Side-chain replacements in a nanobody against a SnoaL-like protein

The target was a SnoaL-like domain-containing protein from Corynebacterium.

Target sequence: MTDCQKNPALTSVFRIRDAINSRNLTGLEELFTEDFLDLTDPSGSPRGVEGYMKTLEHFARTLGMHVEEEAIIETPDRIIARVTEHGKGVASIHGEEAAGRPYTIDAVHIFHTRGDLIAAHWGLRNSLDMLVQLGLVEPPRGRK

Starting nanobody, numbered sequentially along the chain: EVQLVESGGGLVQAGGSLRLSCVASGIDFSTHRVAWYRQPPGNERDWVATIILDRTDYADSVKGRFTVSRDNAKNTLYLQMNSLEPEDTATYYCWDGFLKIWGQGTLVTVSS

Folding the sequences together gives this model.
């Protein structure tokens, strides 16, 4: 029988979560391979470390995000984290007051790993639900 | 049926120790965030300790006295409580963060 698989990059994944939650992203670039790609955004070319760091800054500061891992699955070259993301919005968009409005959503993040480093990221978030909770879009017709 | 069942509560003198267990049935929770909460009499449910994989975290009021652990082969979460104080008196609950379910609780009473 195979034993529990462990991935040496797990500590790096926890450091990303801790950095978002503490609003301190200093030094996170060292967690990624030189050829790292964030594969999340379908509308353009995949972004490297610099682009992903901007996304993390957006999570931490603009969305005031706090991340709790609810389940983590490890394989030799993948880490899958199912998370709860919650916080309060801190900005107005299109003249709507979003600051101070709470949100709680589920997300899945998949990290491709190479040794103790992260080589790629893909994430899926319930973004429509978050925007509705922040008051930035109206619920789909037929909802109460 | 998926259930969490706590056990190991009881009456203990201040300064004593107690070990709580939470057995999960109906699902393997080895990859889940699982946690202990407690509800003191007449008060709200407060977070105590969390474990996910090998990472643990504790409320400030219990750091150094309580240890959360788990045995994945037995599908069981543990809380080792040492140096108990009367303020630790509460019903202790097991929580699975992925399934978002609670156990029924086990009462711990710490006498002075």
């Amino acid at each position: 029988m195979t034993d529990c698989q462990k991935n040496p990059a797990l500590t790096s994944v926890f450091r990303i979560r801790d950095a978002i939650n503490s609003r301190n992203l200093t030094g996170l670039e060292e967690l990624f391979t030189e050829d790292f790609l964030d594969l999340t955004d379908p509308s353009g070319s995949p972004r490297g470390v610099e682009g992903y760091m901007k996304t993390l800054e957006h999570f931490a500061r603009t969305l005031g995000m706090h991340v709790e891992e609810e389940a983590i699955i490890e394989t030799p070259d993948r880490i899958i984290a199912r998370v709860t993301e919650h916080g309060k919005g801190v900005a107005s968009i299109h003249g709507e007051e979003a600051a101070g409005r709470p949100y709680t959503i589920d997300a899945v993040h998949i990290f491709h790993t190479r040794g103790d480093l992260i080589a790629a990221h893909w994430g899926l978030r319930n973004s429509l639900d978050m925007l509705v909770q922040l008051g930035l879009v109206e619920p789909p017709r037929g909802r109460k | 049926e998926v259930q969490l069942v706590e056990s190991g509560g009881g009456l203990v003198q201040a300064g004593g120790s107690l070990r709580l267990s939470c057995v999960a049935s109906g699902i393997d929770f080895s990859t889940h965030r699982v946690a202990w909460y407690r509800q003191p009499p007449g008060n709200e449910r407060d977070w105590v300790a969390t474990i996910i994989l090998d990472r643990t975290d504790y409320a400030d009021s219990v750091k150094g006295r309580f240890t959360v652990s788990r045995d994945n082969a037995k599908n069981t979460l543990y809380l080792q409580m040492n140096s108990l104080e009367p303020e630790d008196t509460a019903t202790y609950y097991c929580w699975d963060g992925f399934l978002k379910i609670w156990g029924q609780g086990t009462l711990v009473t710490v006498s002075s």

All structures and changes in binding were predicted by computation, and none was checked by measurement.

The first candidate carried Lys100Leu in the binder's CDR3, where the lysine only grazed target Glu70 and Thr84. When the replacement was modeled, the complex was greatly destabilized. The candidate could not be placed reliably on the target, but a positive charge near Glu70 may have mattered more than the light contact suggested.

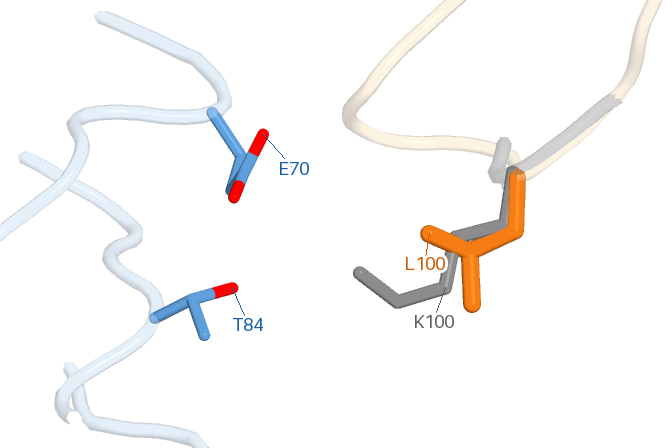
Lys100Leu is overlaid on the earlier design's pose near target Glu70 and Thr84, with the old side chain gray, the new one orange and target residues blue. Dashes in these pictures mark polar contacts in a single prediction; the text counts only contacts that most of the models share.

Leu53Phe changed a CDR2 leucine that rested against target Leu10, Ile72 and Glu74. This binder was expected to bind less avidly than the reference, the best design so far, which was still the starting nanobody. Its binding arrangement was uncertain. A rigid ring probably fitted this partly hydrophobic patch less well than leucine.

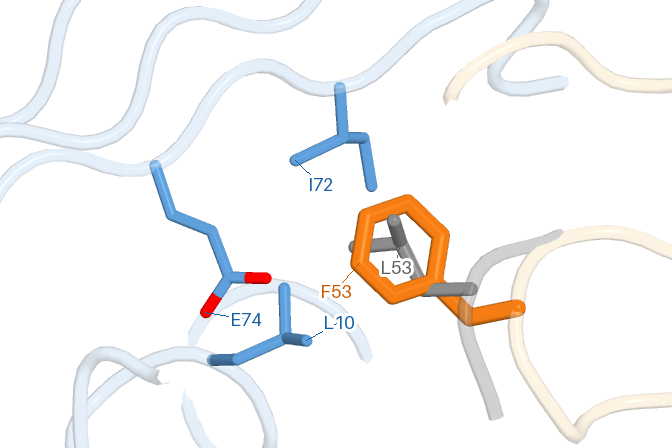
Leu53Phe is shown with target Leu10, Ile72 and Glu74.

Ile52Val shortened the neighboring side chain, which lay against target Phe14, Glu69, Ala71 and Ile72. Predicted affinity fell, and no dependable structure emerged. Valine is one carbon smaller and may have left this largely nonpolar site underfilled.

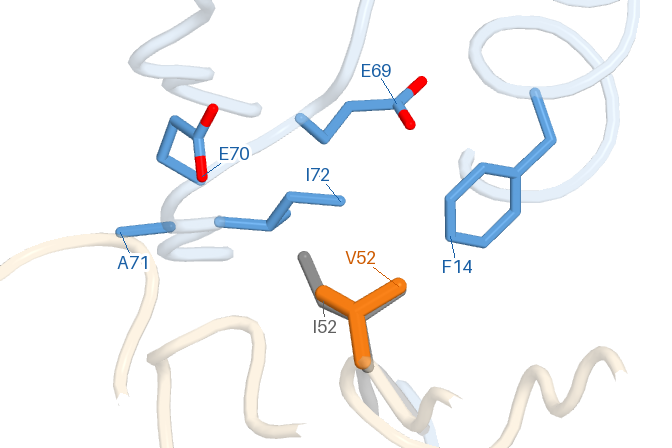
Ile52Val is shown with target Phe14 and Glu69 through Ile72.

Phe98Tyr added a hydroxyl to a CDR3 ring that contacted target Glu70, Ala71 and Arg82. The modeled complex was essentially unaffected, so phenylalanine stayed. Tyrosine kept the contacts with Ala71 and Arg82 but not Glu70, and its hydroxyl apparently found no useful partner.

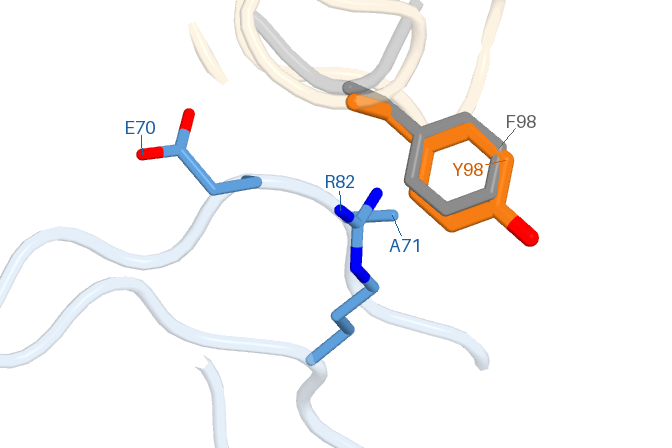
Phe98Tyr is shown with target Glu70, Ala71 and Arg82.

Thr31Asn altered CDR1, where the threonine touched target Ile72 and Ile73 and shared a backbone-to-backbone hydrogen bond with Ile72. The candidate was predicted to bind more avidly and became the reference. Asparagine kept that bond and added one from its side chain to the backbone of Ile72. A strand's exposed backbone makes a good partner for an amide, and this probably outweighed the contacts lost, including those of binder Arg33 with the target's Glu69 backbone and binder Leu53 with target Glu74.

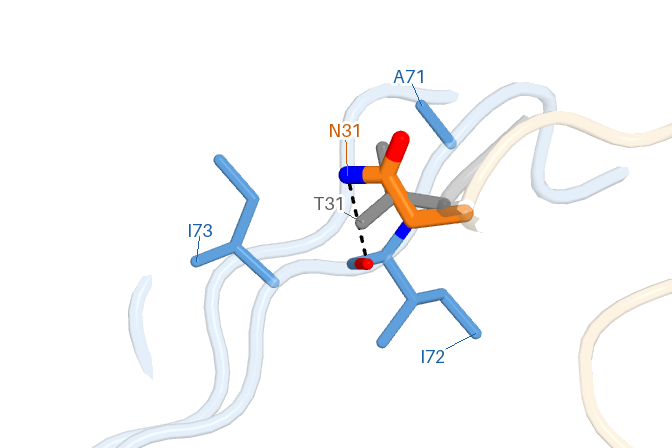
Thr31Asn is shown with target Ala71, Ile72 and Ile73.

Ile52Leu rearranged the branching of a binder residue that now touched target Phe14, Glu69 and Ile72. Computed affinity held about steady, and isoleucine was retained. Leucine touched only Ile72. Binder Leu53 lost target Leu10 and binder Arg55 lost its salt bridge to target Asp18, while binder Arg33 regained its bond to the target's Glu69 backbone. These contacts did not readily explain the tie, though preserving size and hydrophobicity may have been enough.

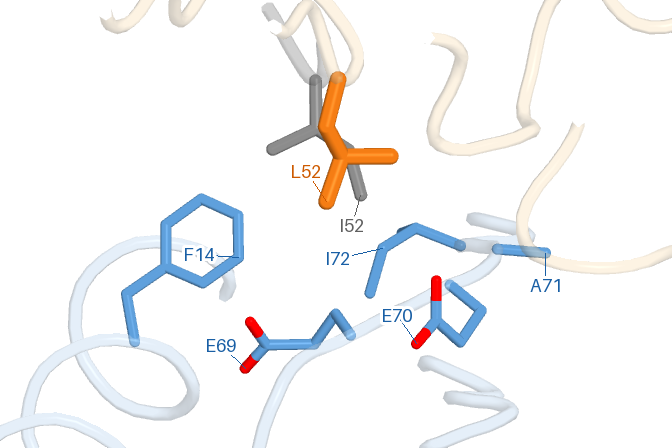
Ile52Leu is shown with target Phe14 and Glu69 through Ile72.

Arg33Glu reversed a charge in CDR1. The arginine lay along target Glu69 and Glu70, holding the latter by a salt bridge and a backbone-to-backbone hydrogen bond. In the model, the complex was severely destabilized and had no trustworthy arrangement. The likely cause was repulsion between the new carboxylate and the target's run of Glu68, Glu69 and Glu70.

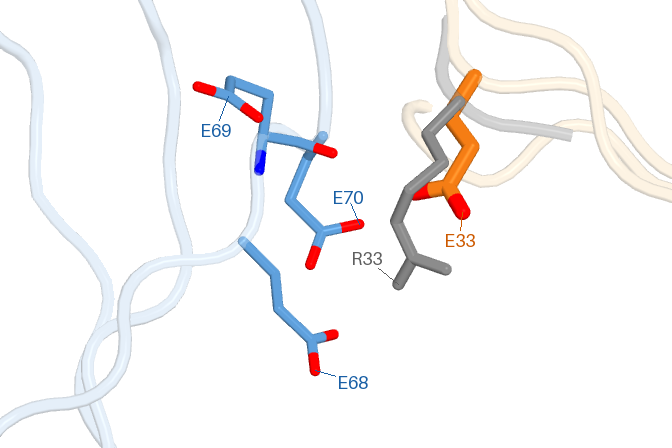
Arg33Glu is shown with target Glu68, Glu69 and Glu70.

Arg33Phe put a nonpolar ring in place of the same arginine beside target Glu69 and Glu70. This candidate was expected to bind far less avidly than the reference. Its contacts could not be assigned with confidence, but a bulky side chain unable to form hydrogen bonds was presumably a poor neighbor for carboxylates.

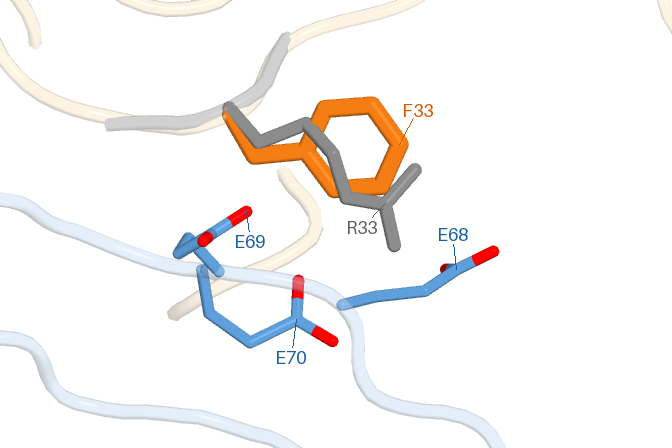
Arg33Phe is overlaid on the earlier design's pose near target Glu68, Glu69 and Glu70.

Gly97Asn gave a side chain to a CDR3 position that had scarcely reached target Glu70. Predicted affinity rose, and the replacement joined Asn31 in the reference. Asn97 formed a hydrogen bond to the backbone of target Glu69, plausibly the source of the gain. Binder Arg33 also shifted, trading its salt bridge with target Glu70 for one with Glu69, leaning on Glu68 and approaching the target's like-charged Arg17.

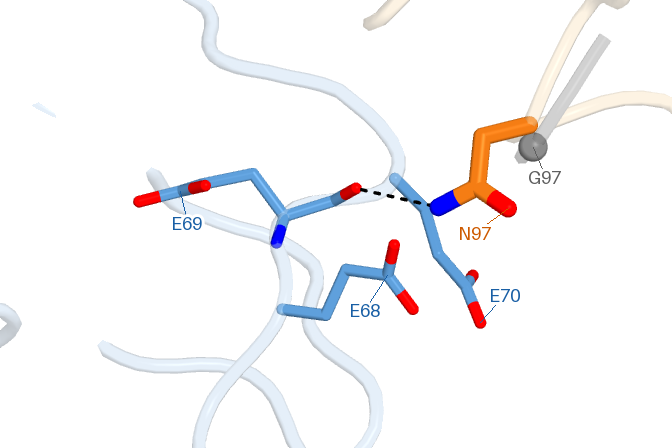
Gly97Asn is shown with target Glu68, Glu69 and Glu70.

Arg33Tyr replaced that arginine, which now ran along target Glu68 through Glu70 and formed salt bridges with Glu68 and Glu69. When it was modeled, the complex was destabilized. Tyrosine kept contact with Glu69 and Glu70, including the backbone bond, but lost Glu68 and the salt bridges. Elsewhere, binder Lys100 gained a hydrogen bond to target Thr84, and binder Asn31 eased away from target Ile72. A ring again seemed ill suited to this acidic stretch, although the hydroxyl may have softened the penalty.

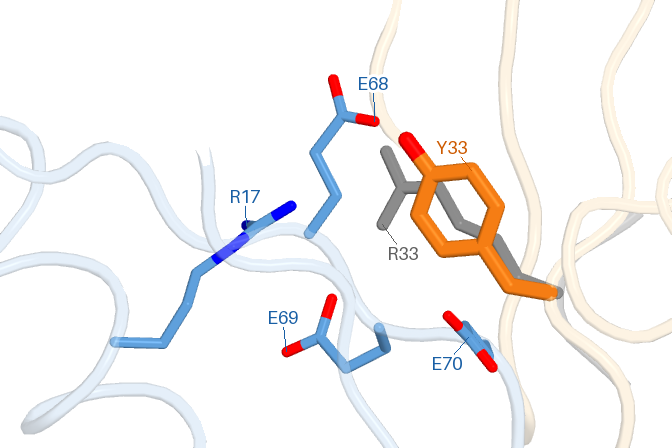
Arg33Tyr is shown with target Arg17 and Glu68 through Glu70.

His32Tyr enlarged a CDR1 residue that only brushed target Glu70 and Ala71. The binder was predicted to bind much less avidly than the reference, with no reliable placement. The sparse contacts did not explain so large a loss. Perhaps the bigger ring disturbed the loop, whose residues on either side bonded to the target's backbone.

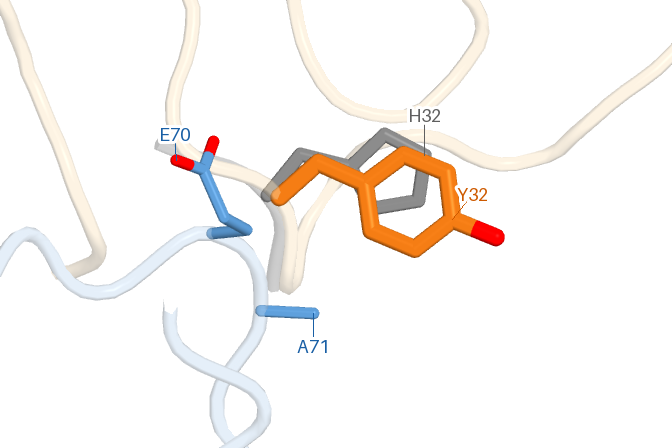
His32Tyr is shown with target Glu70 and Ala71.

Asp54Arg reversed a charge in CDR2. The aspartate had paired with target Lys6 in the starting design, but by now made only faint contact with target Leu10 and Phe14. Computed affinity rose, and Arg54 was carried forward with both asparagines. The arginine formed a salt bridge with target Glu74 and lay against Lys6. Reaching the glutamate apparently more than paid for bringing two positive charges together.

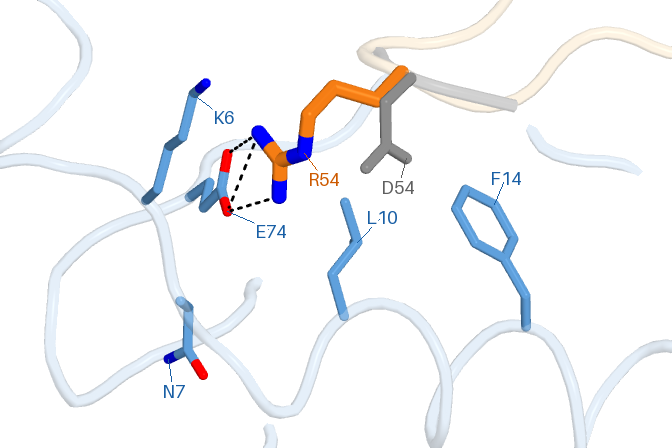
Asp54Arg is shown with target Lys6, Asn7, Leu10, Phe14 and Glu74.

Ile52Tyr introduced a ring where the binder's isoleucine nestled against target Phe14, Ala71 and Ile72. The modeled complex was strongly destabilized, and its geometry was left in doubt. Tyrosine was probably too large. Taken with valine and leucine, it suggested a site sized for a four-carbon aliphatic side chain.

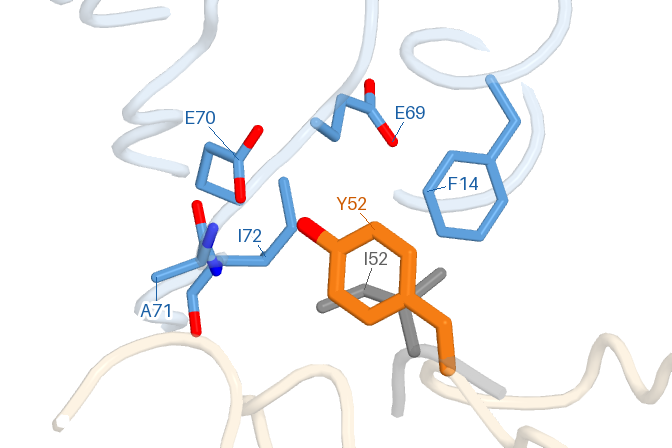
Ile52Tyr is shown with target Phe14 and Glu69 through Ile72.

Arg55Tyr changed a CDR2 arginine that faced a target helix, resting on Phe14 and forming a salt bridge with Asp18 close to Arg17. The candidate was expected to bind less avidly than the reference. Tyrosine kept only the Phe14 contact, so the bridge was seemingly worth more than any relief from repulsion by Arg17.

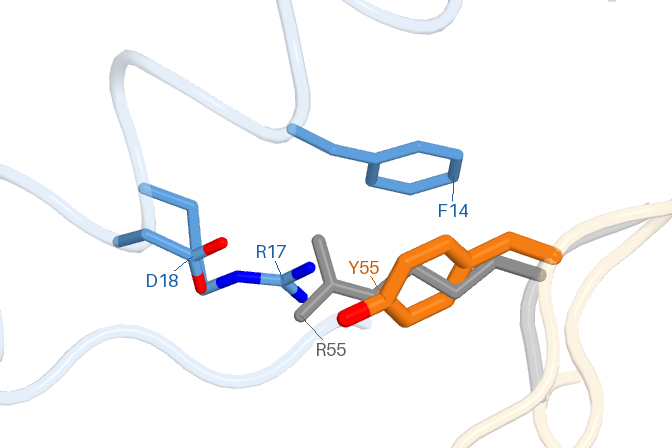
Arg55Tyr is shown with target Phe14, Arg17 and Asp18.

Asn31Ile replaced the binder asparagine whose main chain and side chain both bonded to the backbone of target Ile72. Predicted affinity fell. Isoleucine preserved the main-chain bond and touched target Ile73, but nonpolar contact apparently could not make up for the amide's hydrogen bond.

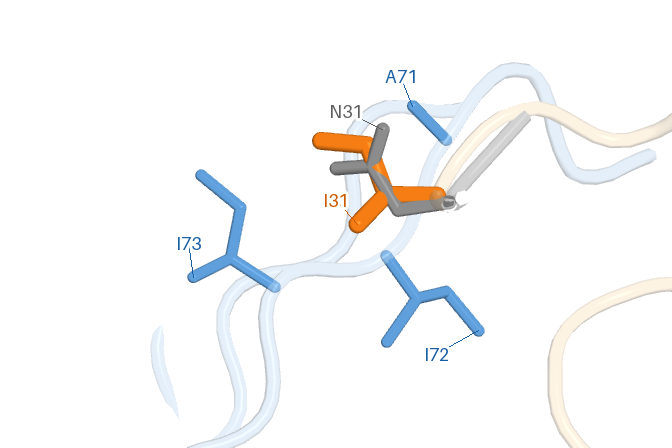
Asn31Ile is shown with target Ala71, Ile72 and Ile73.

Arg33Asn put a small neutral amide in place of the binder arginine that bridged to target Glu68 and Glu69. In the model, the complex was about as stable as before, and arginine stayed. Asparagine lost both salt bridges but still touched Glu69 and Glu70, kept the backbone bond to Glu70 and added a hydrogen bond to the backbone of Glu69. Binder Arg54 also no longer held its charge near target Lys6. Positive charge at position 33 thus seemed dispensable when another polar interaction took its place.

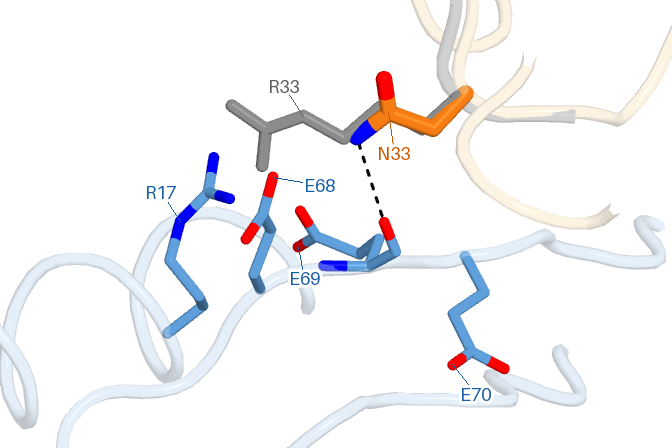
Arg33Asn is shown with target Arg17 and Glu68 through Glu70.

Asn31Tyr exchanged the binder amide bonded to the target's Ile72 backbone for an aromatic ring. This candidate was predicted to bind less avidly than the reference. Tyrosine lay against target Ala71 and Ile73 and kept the main-chain bond, but the side-chain bond disappeared. At target Glu69, binder Asn97 lost its hydrogen bond, while binder Arg33 exchanged close packing for a bond to the backbone. As with threonine and isoleucine, the missing amide was the likely weakness.

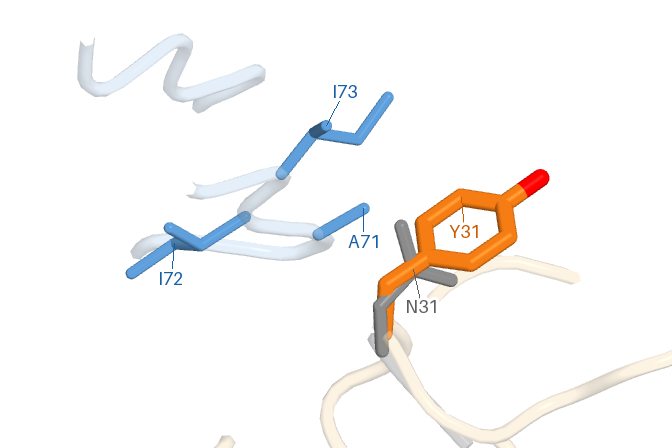
Asn31Tyr is shown with target Ala71, Ile72 and Ile73.

The best design overall was Thr31Asn + Asp54Arg + Gly97Asn. It was predicted to bind far better than the starting nanobody, although confidence in its modeled interface was only moderate.

Final sequence: EVQLVESGGGLVQAGGSLRLSCVASGIDFSNHRVAWYRQPPGNERDWVATIILRRTDYADSVKGRFTVSRDNAKNTLYLQMNSLEPEDTATYYCWDNFLKIWGQGTLVTVSS

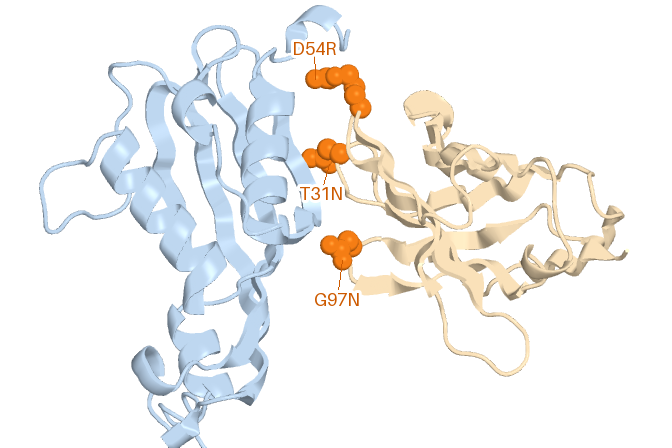
The whole final complex is shown with the target pale blue, the binder pale orange and the side chains from Thr31Asn + Asp54Arg + Gly97Asn as orange spheres.

The predictions favored a binder that formed hydrogen bonds along the backbone of the target strand from Glu69 to Ile72, using asparagine at binder positions 31 and 97 and the main chain at 31 and 33. Beside that strand's glutamates, they favored arginine or asparagine at binder position 33 and lysine at 100, which in the final model paired with target Glu70 and bonded to Thr84. Either phenylalanine or tyrosine served at binder position 98, against target Ala71 and Arg82.

In CDR2, the predictions favored isoleucine or leucine at 52 and leucine at 53, facing the target's hydrophobic patch of Leu10, Phe14 and Ile72, with arginines at 54 and 55 reaching target Glu74 and Asp18, respectively. They disfavored an acid at binder position 33, valine at 52, isoleucine at 31, leucine at 100, and the aromatic replacements tried at 31, 32, 33, 52, 53 and 55.